Biochemist: How does a nanobody grip a surface where exposed hydrophobic side chains lie among acids, amides and backbone groups that would otherwise bond to water? That is the problem on this ribonuclease P protein component from Marinilabiliaceae.

The target sequence, possibly a single domain, is MHQSGFTFGKSEKLCRRKIIDQLFGKGNSFLAFPLKVQFLFTELPEDVPAQVMFSVSKRRFKRAVKRNLLKRRMREAFRLNKHQLHECAQSKSLQMAIAFIYIGDSILDYHTIEKGMKKALIKLTDEMKKNDTIQSRD

The starting nanobody is QVQLQESGGGLVQPGGSLRLSCAASGSTFGLYRMGWYRQVPGKERELVATISTLGNTKFADSARGRFTISRGNAKNTVYLQMNNLKPEDTAVYYCWSLKGGAPASDTWGQGTQVTVSS

This is the structural model for those sequences.
Amino acid sequence: MHQSGFTFGKSEKLCRRKIIDQLFGKGNSFLAFPLKVQFLFTELPEDVPAQVMFSVSKRRFKRAVKRNLLKRRMREAFRLNKHQLHECAQSKSLQMAIAFIYIGDSILDYHTIEKGMKKALIKLTDEMKKNDTIQSRD
Amino acid sequence: QVQLQESGGGLVQPGGSLRLSCAASGSTFGLYRMGWYRQVPGKERELVATISTLGNTKFADSARGRFTISRGNAKNTVYLQMNNLKPEDTAVYYCWSLKGGAPASDTWGQGTQVTVSS
């Protein structure tokens, strides 16, 4: 049975060059193997909590079919697990740009990638909770 | 640093209107949301309304339909038009702004009193 609310639409895709440049220039990162996660809290051109990109190194994976397989697995893992991140961002009026970068040295199965994605999403939610002082008084 | 200057508060009769203004100055690069929160003594600050540089708004249920929010051409000013005011709207109203980053940061104004009383 298909679960409603687990879509990943065009509006959630990070593709604006200016935002990508800011993400990698001003953002912060952490590891959640097999992912490196780059993130930045910033205004997005769409009214969505997050825009996301998925990256796989051409140097490490020379065949496009392999890169596209890994991107698809990362995207599916995000799509199915993003709900808590979205709720937290909406409650705090935050928007973020995120890059999920595959750093495994081989093609890992979906289950392993999803475990890393779940850890990444928990950590991103923790980063939003560090902003609890955003609404603090003077 | 960002500085926020509020104006427009005061005393008004029930059913009346007020317009609050807030201007941001200083290091205003990256301010993507601005808006208003309010506080009744002894309670937590609560959202009233926010607006992005693209015009996307968020309202508390208590404000929806009675209040409107707009942002000036330069995006460093925000206005709250409050219509059909009720005694329960009495509070200190704080301008709020949100600057992007990792981490993100916010800034609060000093507050302006709005009193709705006959």
């Amino acid at each position: 049975m298909h679960q409603s609310g687990f879509t990943f639409g065009k509006s959630e895709k990070l593709c604006r060059r200016k935002i990508i440049d800011q993400l990698f220039g001003k953002g912060n990162s952490f590891l959640a193997f097999p992912l490196k996660v780059q993130f930045l809290f910033t205004e997005l051109p769409e009214d969505v909590p997050a825009q996301v990109m998925f990256s796989v190194s051409k140097r490490r994976f020379k065949r496009a079919v392999k890169r596209n397989l890994l991107k698809r697995r990362m995207r599916e893992a995000f799509r199915l697990n993003k709900h808590q991140l979205h709720e937290c961002a909406q409650s705090k009026s935050l928007q973020m740009a995120i890059a999920f970068i595959y750093i495994g040295d081989s093609i890992l199965d979906y289950h392993t990638i999803e475990k890393g994605m779940k850890k990444a999403l928990i950590k991103l939610t923790d980063e939003m909770k560090k902003n609890d002082t955003i609404q603090s008084r003077d | 640093q960002v500085q926020l200057q509020e104006s427009g508060g005061g005393l008004v009769q029930p059913g009346g209107s007020l317009r609050l203004s807030c201007a941001a100055s200083g290091s205003t690069f990256g301010l993507y949301r601005m808006g208003w929160y309010r506080q009744v003594p002894g309670k937590e600050r609560e959202l009233v309304a926010t607006i992005s540089t693209l015009g996307n708004t968020k309202f508390a249920d208590s404000a929806r339909g009675r209040f409107t929010i707009s942002r000036g051409n330069a995006k460093n000013t925000v206005y709250l038009q409050m219509n059909n005011l009720k005694p329960e709207d009495t509070a200190v109203y704080y301008c709020w702004s949100l600057k992007g980053g990792a981490p993100a940061s916010d800034t609060w104004g000093q507050g302006t009193q709005v009193t709705v009383s006959s």

Structural biologist: Every structure here, and every gain, loss or lack of change, is a computational estimate rather than a measurement. Numbering runs sequentially along each chain, with no antibody scheme. Mutations are always in the binder, and the parent is the best design so far.

Biochemist: What do F29D and L31I in CDR1 do, together with N56R in CDR2?

Structural biologist: Computed binding goes up, and this becomes the parent. Asn56 only grazes the target's Asp47, whereas Arg56 rests against it, forms a salt bridge with Glu43 and hydrogen-bonds to the backbone of Leu44 and Pro45. The binder's Thr53 loses a backbone hydrogen bond. Neither new CDR1 residue makes steady contact, so a long cation meeting an acidic loop is the likeliest explanation, though not an isolated one.

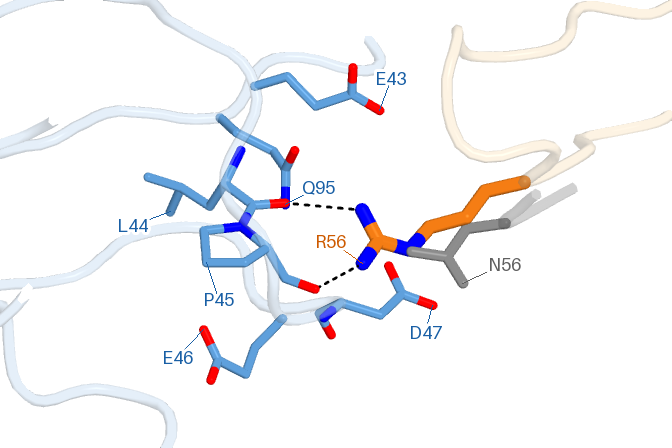
N56R beside target Glu43, Leu44, Pro45 and Asp47, with the old side chain gray, the new one orange and target residues blue. Throughout, dashed lines are the polar contacts of just the one model drawn; the text goes by what most predictions agree on, which may be fewer bonds.

Biochemist: And Y32D with L98I, in CDR3?

Structural biologist: That variant comes out behind in the prediction. Tyr32 lies against the target's Thr42 and Glu43 and hydrogen-bonds to the Gln95 backbone. Asp32 bonds to the Glu43 backbone instead but puts like charges together, a plausible cost. Position 98 touches target Leu94 either way.

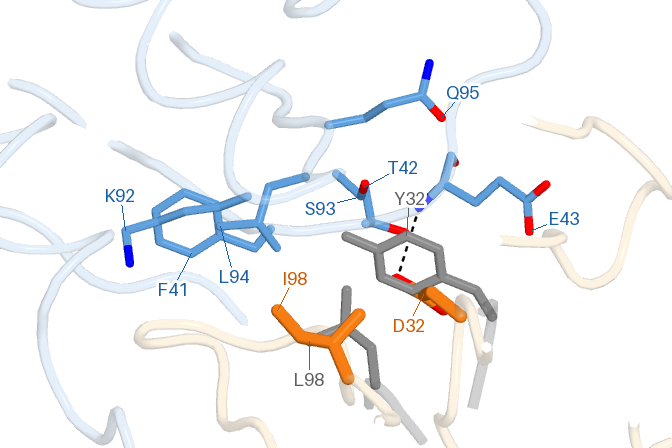
Y32D and L98I with target Thr42, Glu43, Leu94 and Gln95.

Biochemist: What about Y32A, T53P and R56G?

Structural biologist: They are predicted to be severely damaging, and the complex cannot be modelled reliably. All three original side chains engage the target's Glu43, so stripping them together probably leaves that loop poorly held.

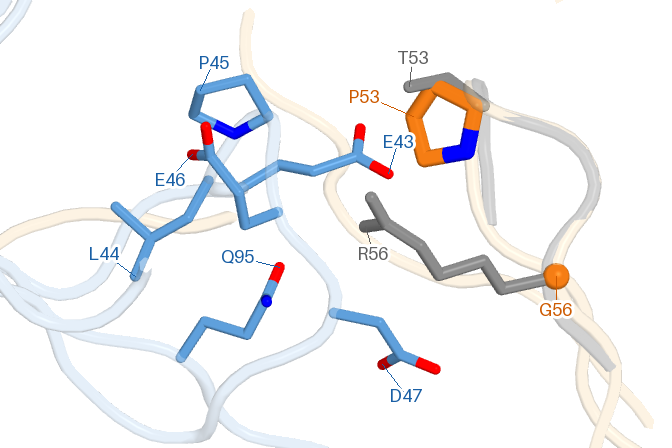
R56G and T53P laid onto the parent's pose, near target Glu43 through Asp47.

Biochemist: Suppose we combine L54K, L98R and D106V.

Structural biologist: Computed binding goes down. Lys54 keeps leucine's contacts with the target's Glu43 and adds Pro45, while Arg98 gains hydrogen bonds to the Lys92 and Ser93 backbone. But Val106 gives up aspartate's hydrogen bond to Gln135 and most of its contact with Ile134, which may outweigh the additions.

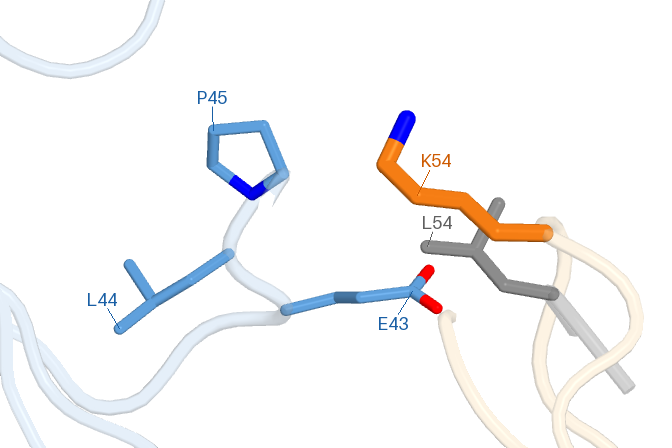
L54K with target Glu43, Leu44 and Pro45.

Biochemist: How do R33T, K58Y and A102N fare?

Structural biologist: They fall far behind in the prediction. Ala102 nestles against the target's Gly27, Asn28, Phe39 and Leu40; Asn102 keeps most of that and adds hydrogen bonds. Tyr58 trades a bond to the Gln90 backbone for contact with Ser91, position 33 still just brushes Ser93, and the binder's Ser52 loses its bond to Glu43. The contacts don't explain so large a drop.

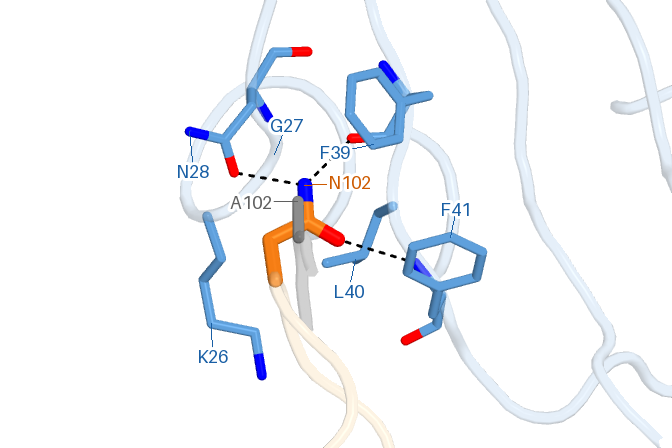
A102N among target Gly27, Asn28, Phe39, Leu40 and Phe41.

Biochemist: And L54F with G101S?

Structural biologist: Computed binding drops sharply, with no dependable pose. In the parent, Leu54 meets the target's Glu43, and Gly101 pairs backbone to backbone with Phe41. That pairing may need glycine's small size or flexibility, but this variant cannot separate the two mutations.

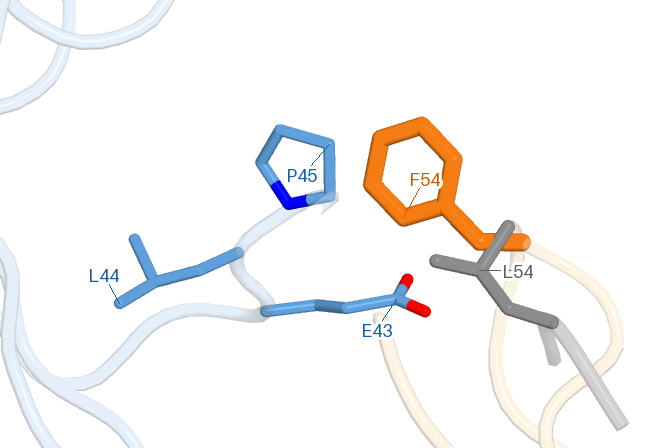
L54F beside target Glu43, Leu44 and Pro45.

Biochemist: What does Y32W do alone?

Structural biologist: It is predicted to be damaging. Tryptophan keeps contact with the target's Thr42 and Glu43 and reaches Leu94, but loses tyrosine's hydrogen bond to the Gln95 backbone. The larger ring apparently doesn't compensate.

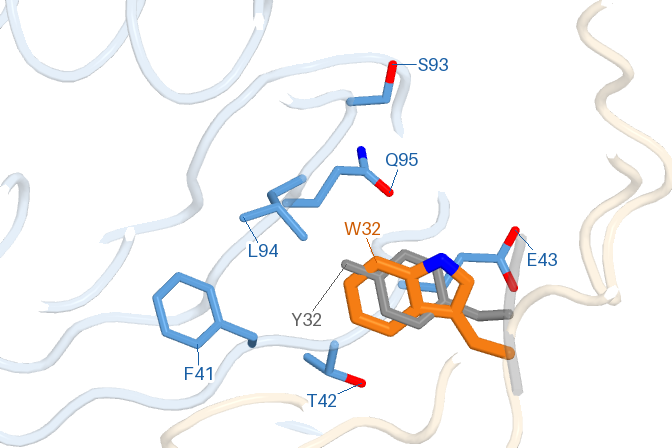
Y32W with target Thr42, Glu43, Leu94 and Gln95.

Biochemist: What if D29F and R56N restore two starting residues?

Structural biologist: The variant comes out behind in the prediction. Phe29 regains a glancing contact with the target's Lys26, while Asn56 holds none of arginine's partners. This supports Arg56 as the source of the earlier gain, although position 29 changes too.

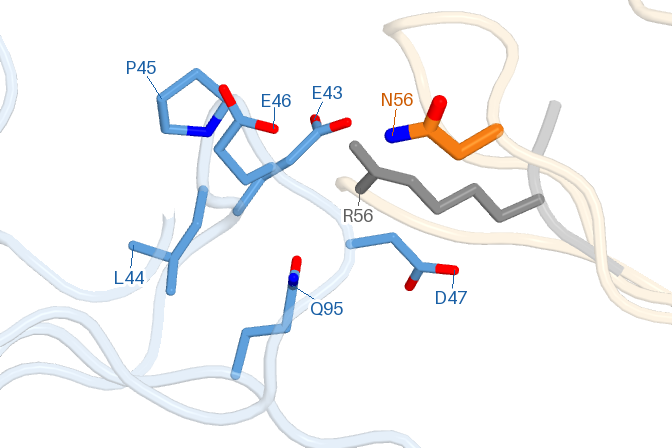
R56N near target Glu43, Leu44, Pro45 and Asp47.

Biochemist: How about Y32E and A102L?

Structural biologist: Computed binding goes far down, and the nanobody's placement becomes uncertain. Glutamate would bring negative charge toward the target's Glu43, and leucine may crowd the spot by Asn28 and Phe39 where alanine fits. Either could be responsible.

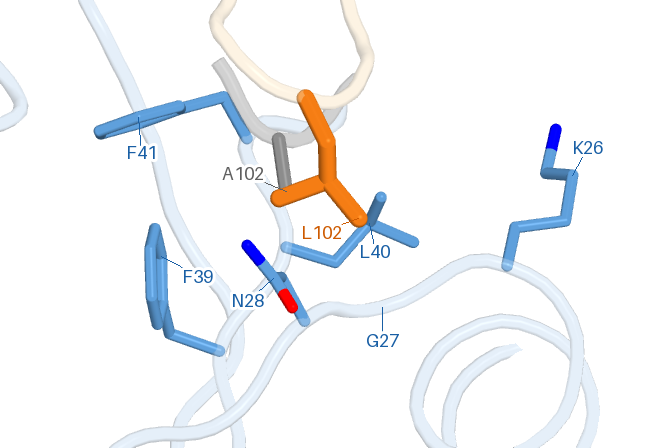
A102L with target Gly27, Asn28, Phe39 and Leu40.

Biochemist: And Y32V with G100Y?

Structural biologist: The pair is predicted to be advantageous and is carried forward. Gly100 hardly reaches the target's Phe41, but Tyr100 spreads across Gln22, Lys26, Leu40 and Thr42. Val32 retains only the Glu43 contact.

The pose also shifts. The binder's Arg33 now forms a salt bridge with Glu43 and its framework Tyr37 meets Ile134, while its Ser52, Thr53 and Leu54 lose hydrogen bonds to Glu43. The new ring plausibly covers unused surface, and the smaller valine may permit the shift, but neither is tested alone.

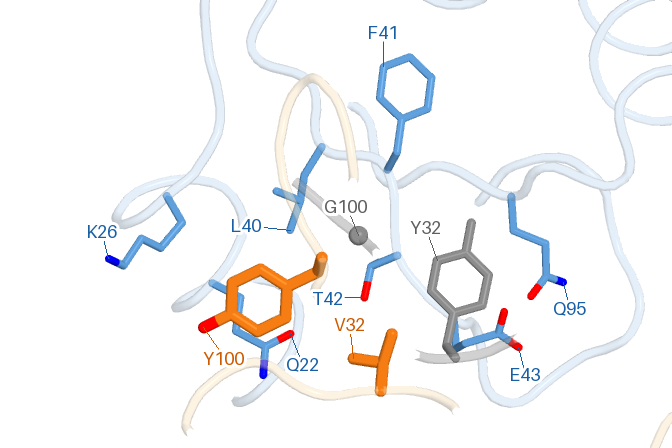
Y32V and G100Y with target Gln22, Lys26, Leu40, Thr42 and Glu43.

Biochemist: What does L54R do on that parent?

Structural biologist: It lands far behind in the prediction. Leu54 touches the target's Leu44 and Pro45; arginine keeps only Pro45. The binder's Lys58 gains a hydrogen bond to Ser93, but its Arg33, Trp96 and Leu98 all lose packing contacts. Despite the nearby acids, this spot seems to prefer a nonpolar side chain.

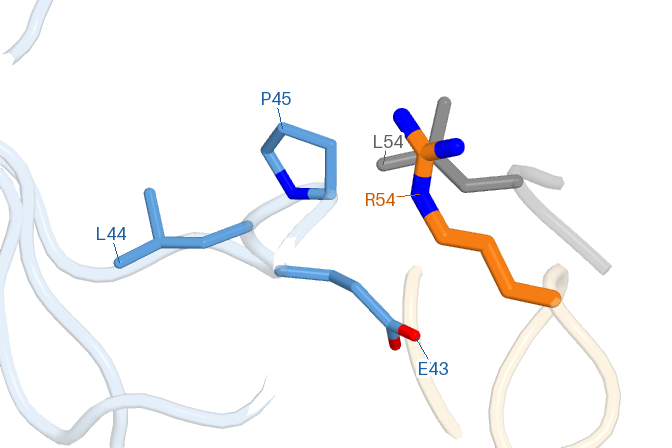
L54R against target Glu43, Leu44 and Pro45.

Biochemist: And Y100Q with P103A?

Structural biologist: Computed binding goes down steeply. Gln100 hydrogen-bonds to the target's Gln22 and Thr42 and still touches Leu40, but loses Lys26. Ala103 gives up proline's contact with Asn131, and the binder's Trp96 leaves Ile134. New hydrogen bonds, including some from CDR2, apparently cannot replace the ring's coverage and proline's rigidity.

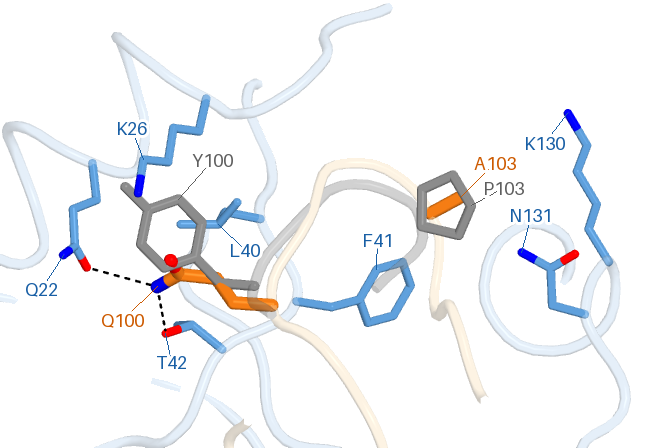
Y100Q and P103A with target Gln22, Lys26, Leu40, Thr42 and Asn131.

Biochemist: What happens with K58S, G101R and P103G?

Structural biologist: They are predicted to be very damaging, leaving no trustworthy complex. Lys58 only skims the target's Ser93, so I suspect CDR3: arginine adds bulk at the backbone pairing with Phe41, and glycine loosens the loop beside Asn131.

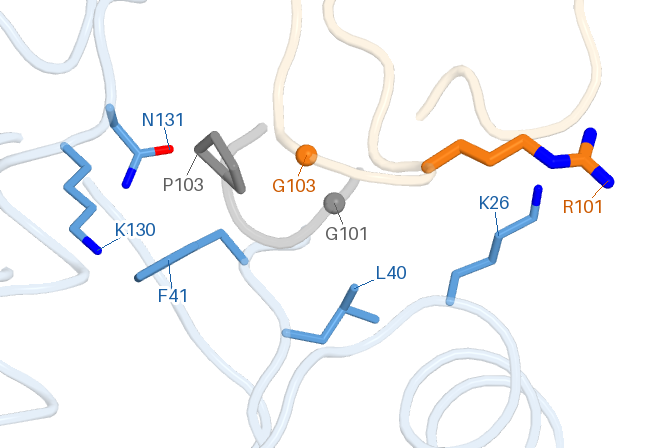
P103G and G101R laid onto the parent's pose, near target Phe41 and Asn131.

Biochemist: What about A104W by itself?

Structural biologist: Computed binding plunges, and no convincing pose emerges. Ala104 hydrogen-bonds through its backbone to the target's Asn131, a close approach that probably leaves no room for an indole.

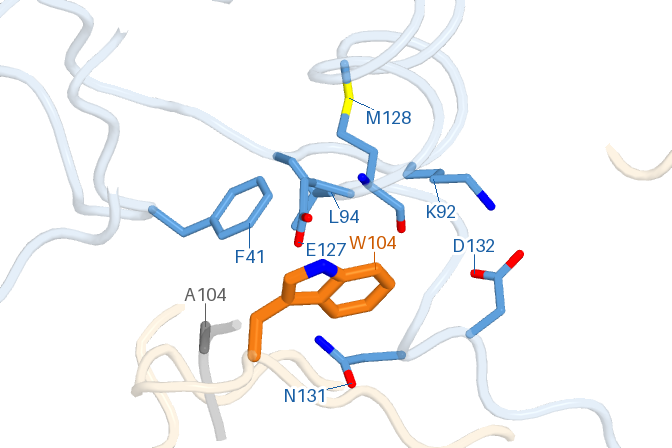
A104W near target Phe41, Leu94, Met128 and Asn131.

Biochemist: And L54F by itself?

Structural biologist: It comes out ahead in the prediction and becomes the parent. Phenylalanine keeps leucine's contacts with the target's Leu44 and Pro45 and adds Glu43, while the binder's Ala102 gains contact with Gly27. A broad nonpolar face seems to suit this loop. That casts suspicion on G101S in the earlier pairing, though the parent was different then.

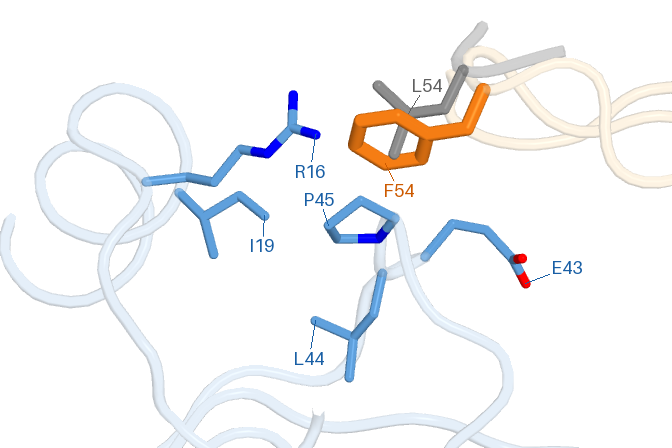
L54F with target Glu43, Leu44 and Pro45.

Biochemist: How does A102D fare?

Structural biologist: It is predicted to be highly damaging, with no reliable binding geometry. Alanine's methyl sits against the target's Gly27, Asn28 and Phe39. A carboxylate there would probably shed water without finding a compensating charge.

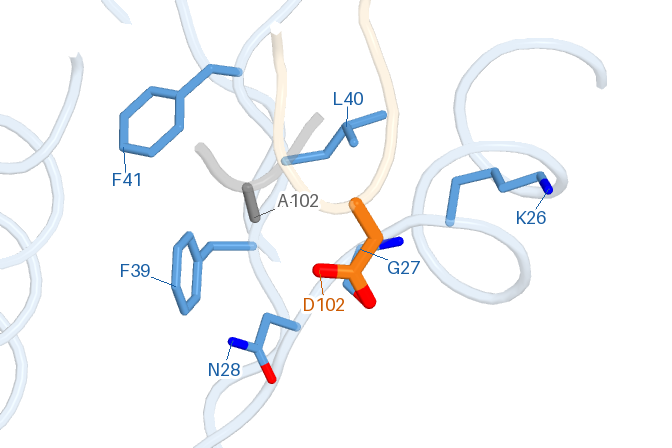
A102D laid onto the parent's pose, beside target Gly27, Asn28 and Phe39.

Biochemist: And R56Y with G101L?

Structural biologist: Computed binding goes down heavily, and the pose is unresolved. In this parent, Arg56 forms salt bridges with the target's Glu43 and Asp47 and hydrogen-bonds to Gln95 and the Leu44 backbone. Tyrosine cannot supply that charge, and leucine may obstruct the pairing with Phe41.

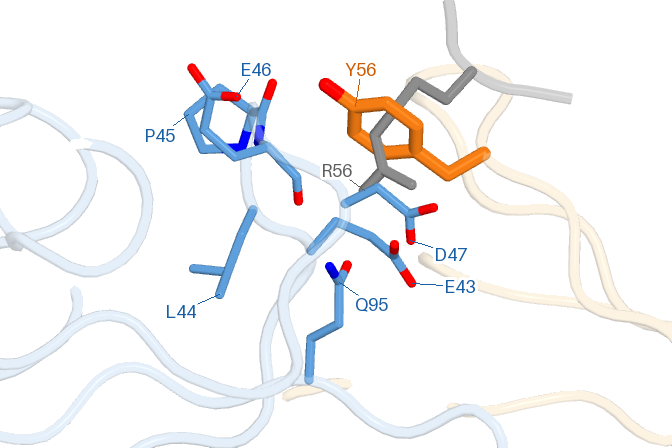
R56Y near target Glu43, Leu44, Asp47 and Gln95.

Biochemist: What about R56N, Y100Q and G101I?

Structural biologist: That variant trails far behind in the prediction, again without a credible pose. It removes the salt bridges at 56 and the ring at 100, and puts a branched side chain where glycine meets the target's Phe41. Their shares cannot be separated.

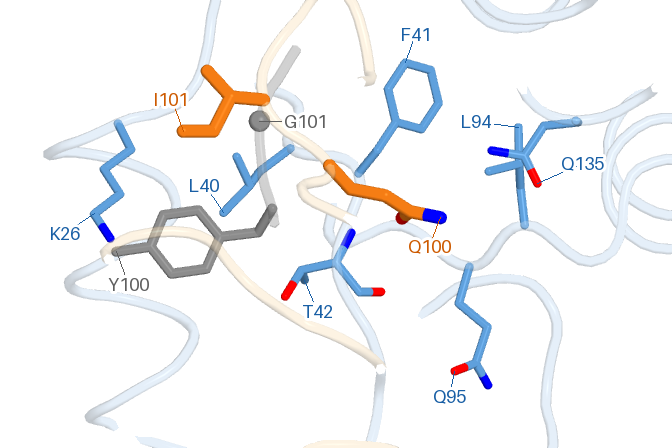
Y100Q and G101I with target Lys26, Leu40, Phe41 and Thr42.

Biochemist: Which design is best overall?

Structural biologist: The one carrying F29D, L31I, Y32V, L54F, N56R and G100Y. It comes out far ahead of the start in the prediction, with a confidently modelled interface.

Its sequence is QVQLQESGGGLVQPGGSLRLSCAASGSTDGIVRMGWYRQVPGKERELVATISTFGRTKFADSARGRFTISRGNAKNTVYLQMNNLKPEDTAVYYCWSLKYGAPASDTWGQGTQVTVSS

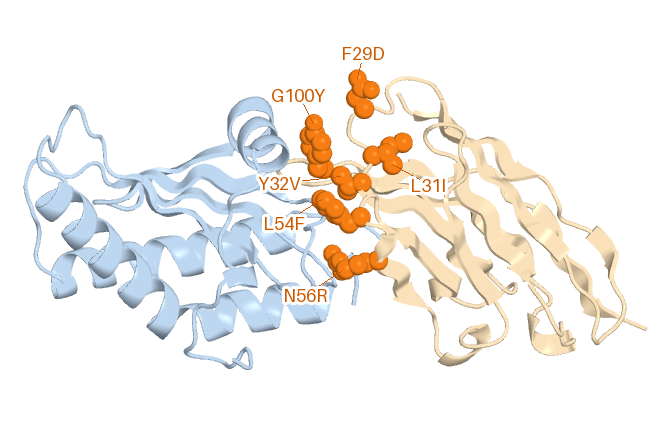
The final complex, with the target pale blue, the binder pale orange and side chains that differ from the start as orange spheres.

Biochemist: So what does this target want from a binder?

Structural biologist: Along its loop from Glu43 to Asp47, the predictions favor the binder's Arg33 and Arg56 pairing with the acids, and Phe54 covering Leu44 and Pro45. Valine serves at 32 when accompanied by Tyr100, whose ring covers target Leu40 and its neighbors.

The rest of CDR3 seems to need a close fit: Gly101 for backbone pairing with target Phe41, small nonpolar alanines at 102 and 104, and Pro103 against target Asn131. The binder's Tyr37, Trp96, Asp106 and Trp108 gather around target Ile134, though none is tested alone.

The predictions argue against acids at 32 or 102, positive charge at 54, bulk at 104 and giving up Arg56. Every variant replacing Gly101 also fares badly, although each carries other mutations. Extra hydrogen bonds alone do not make a design better here.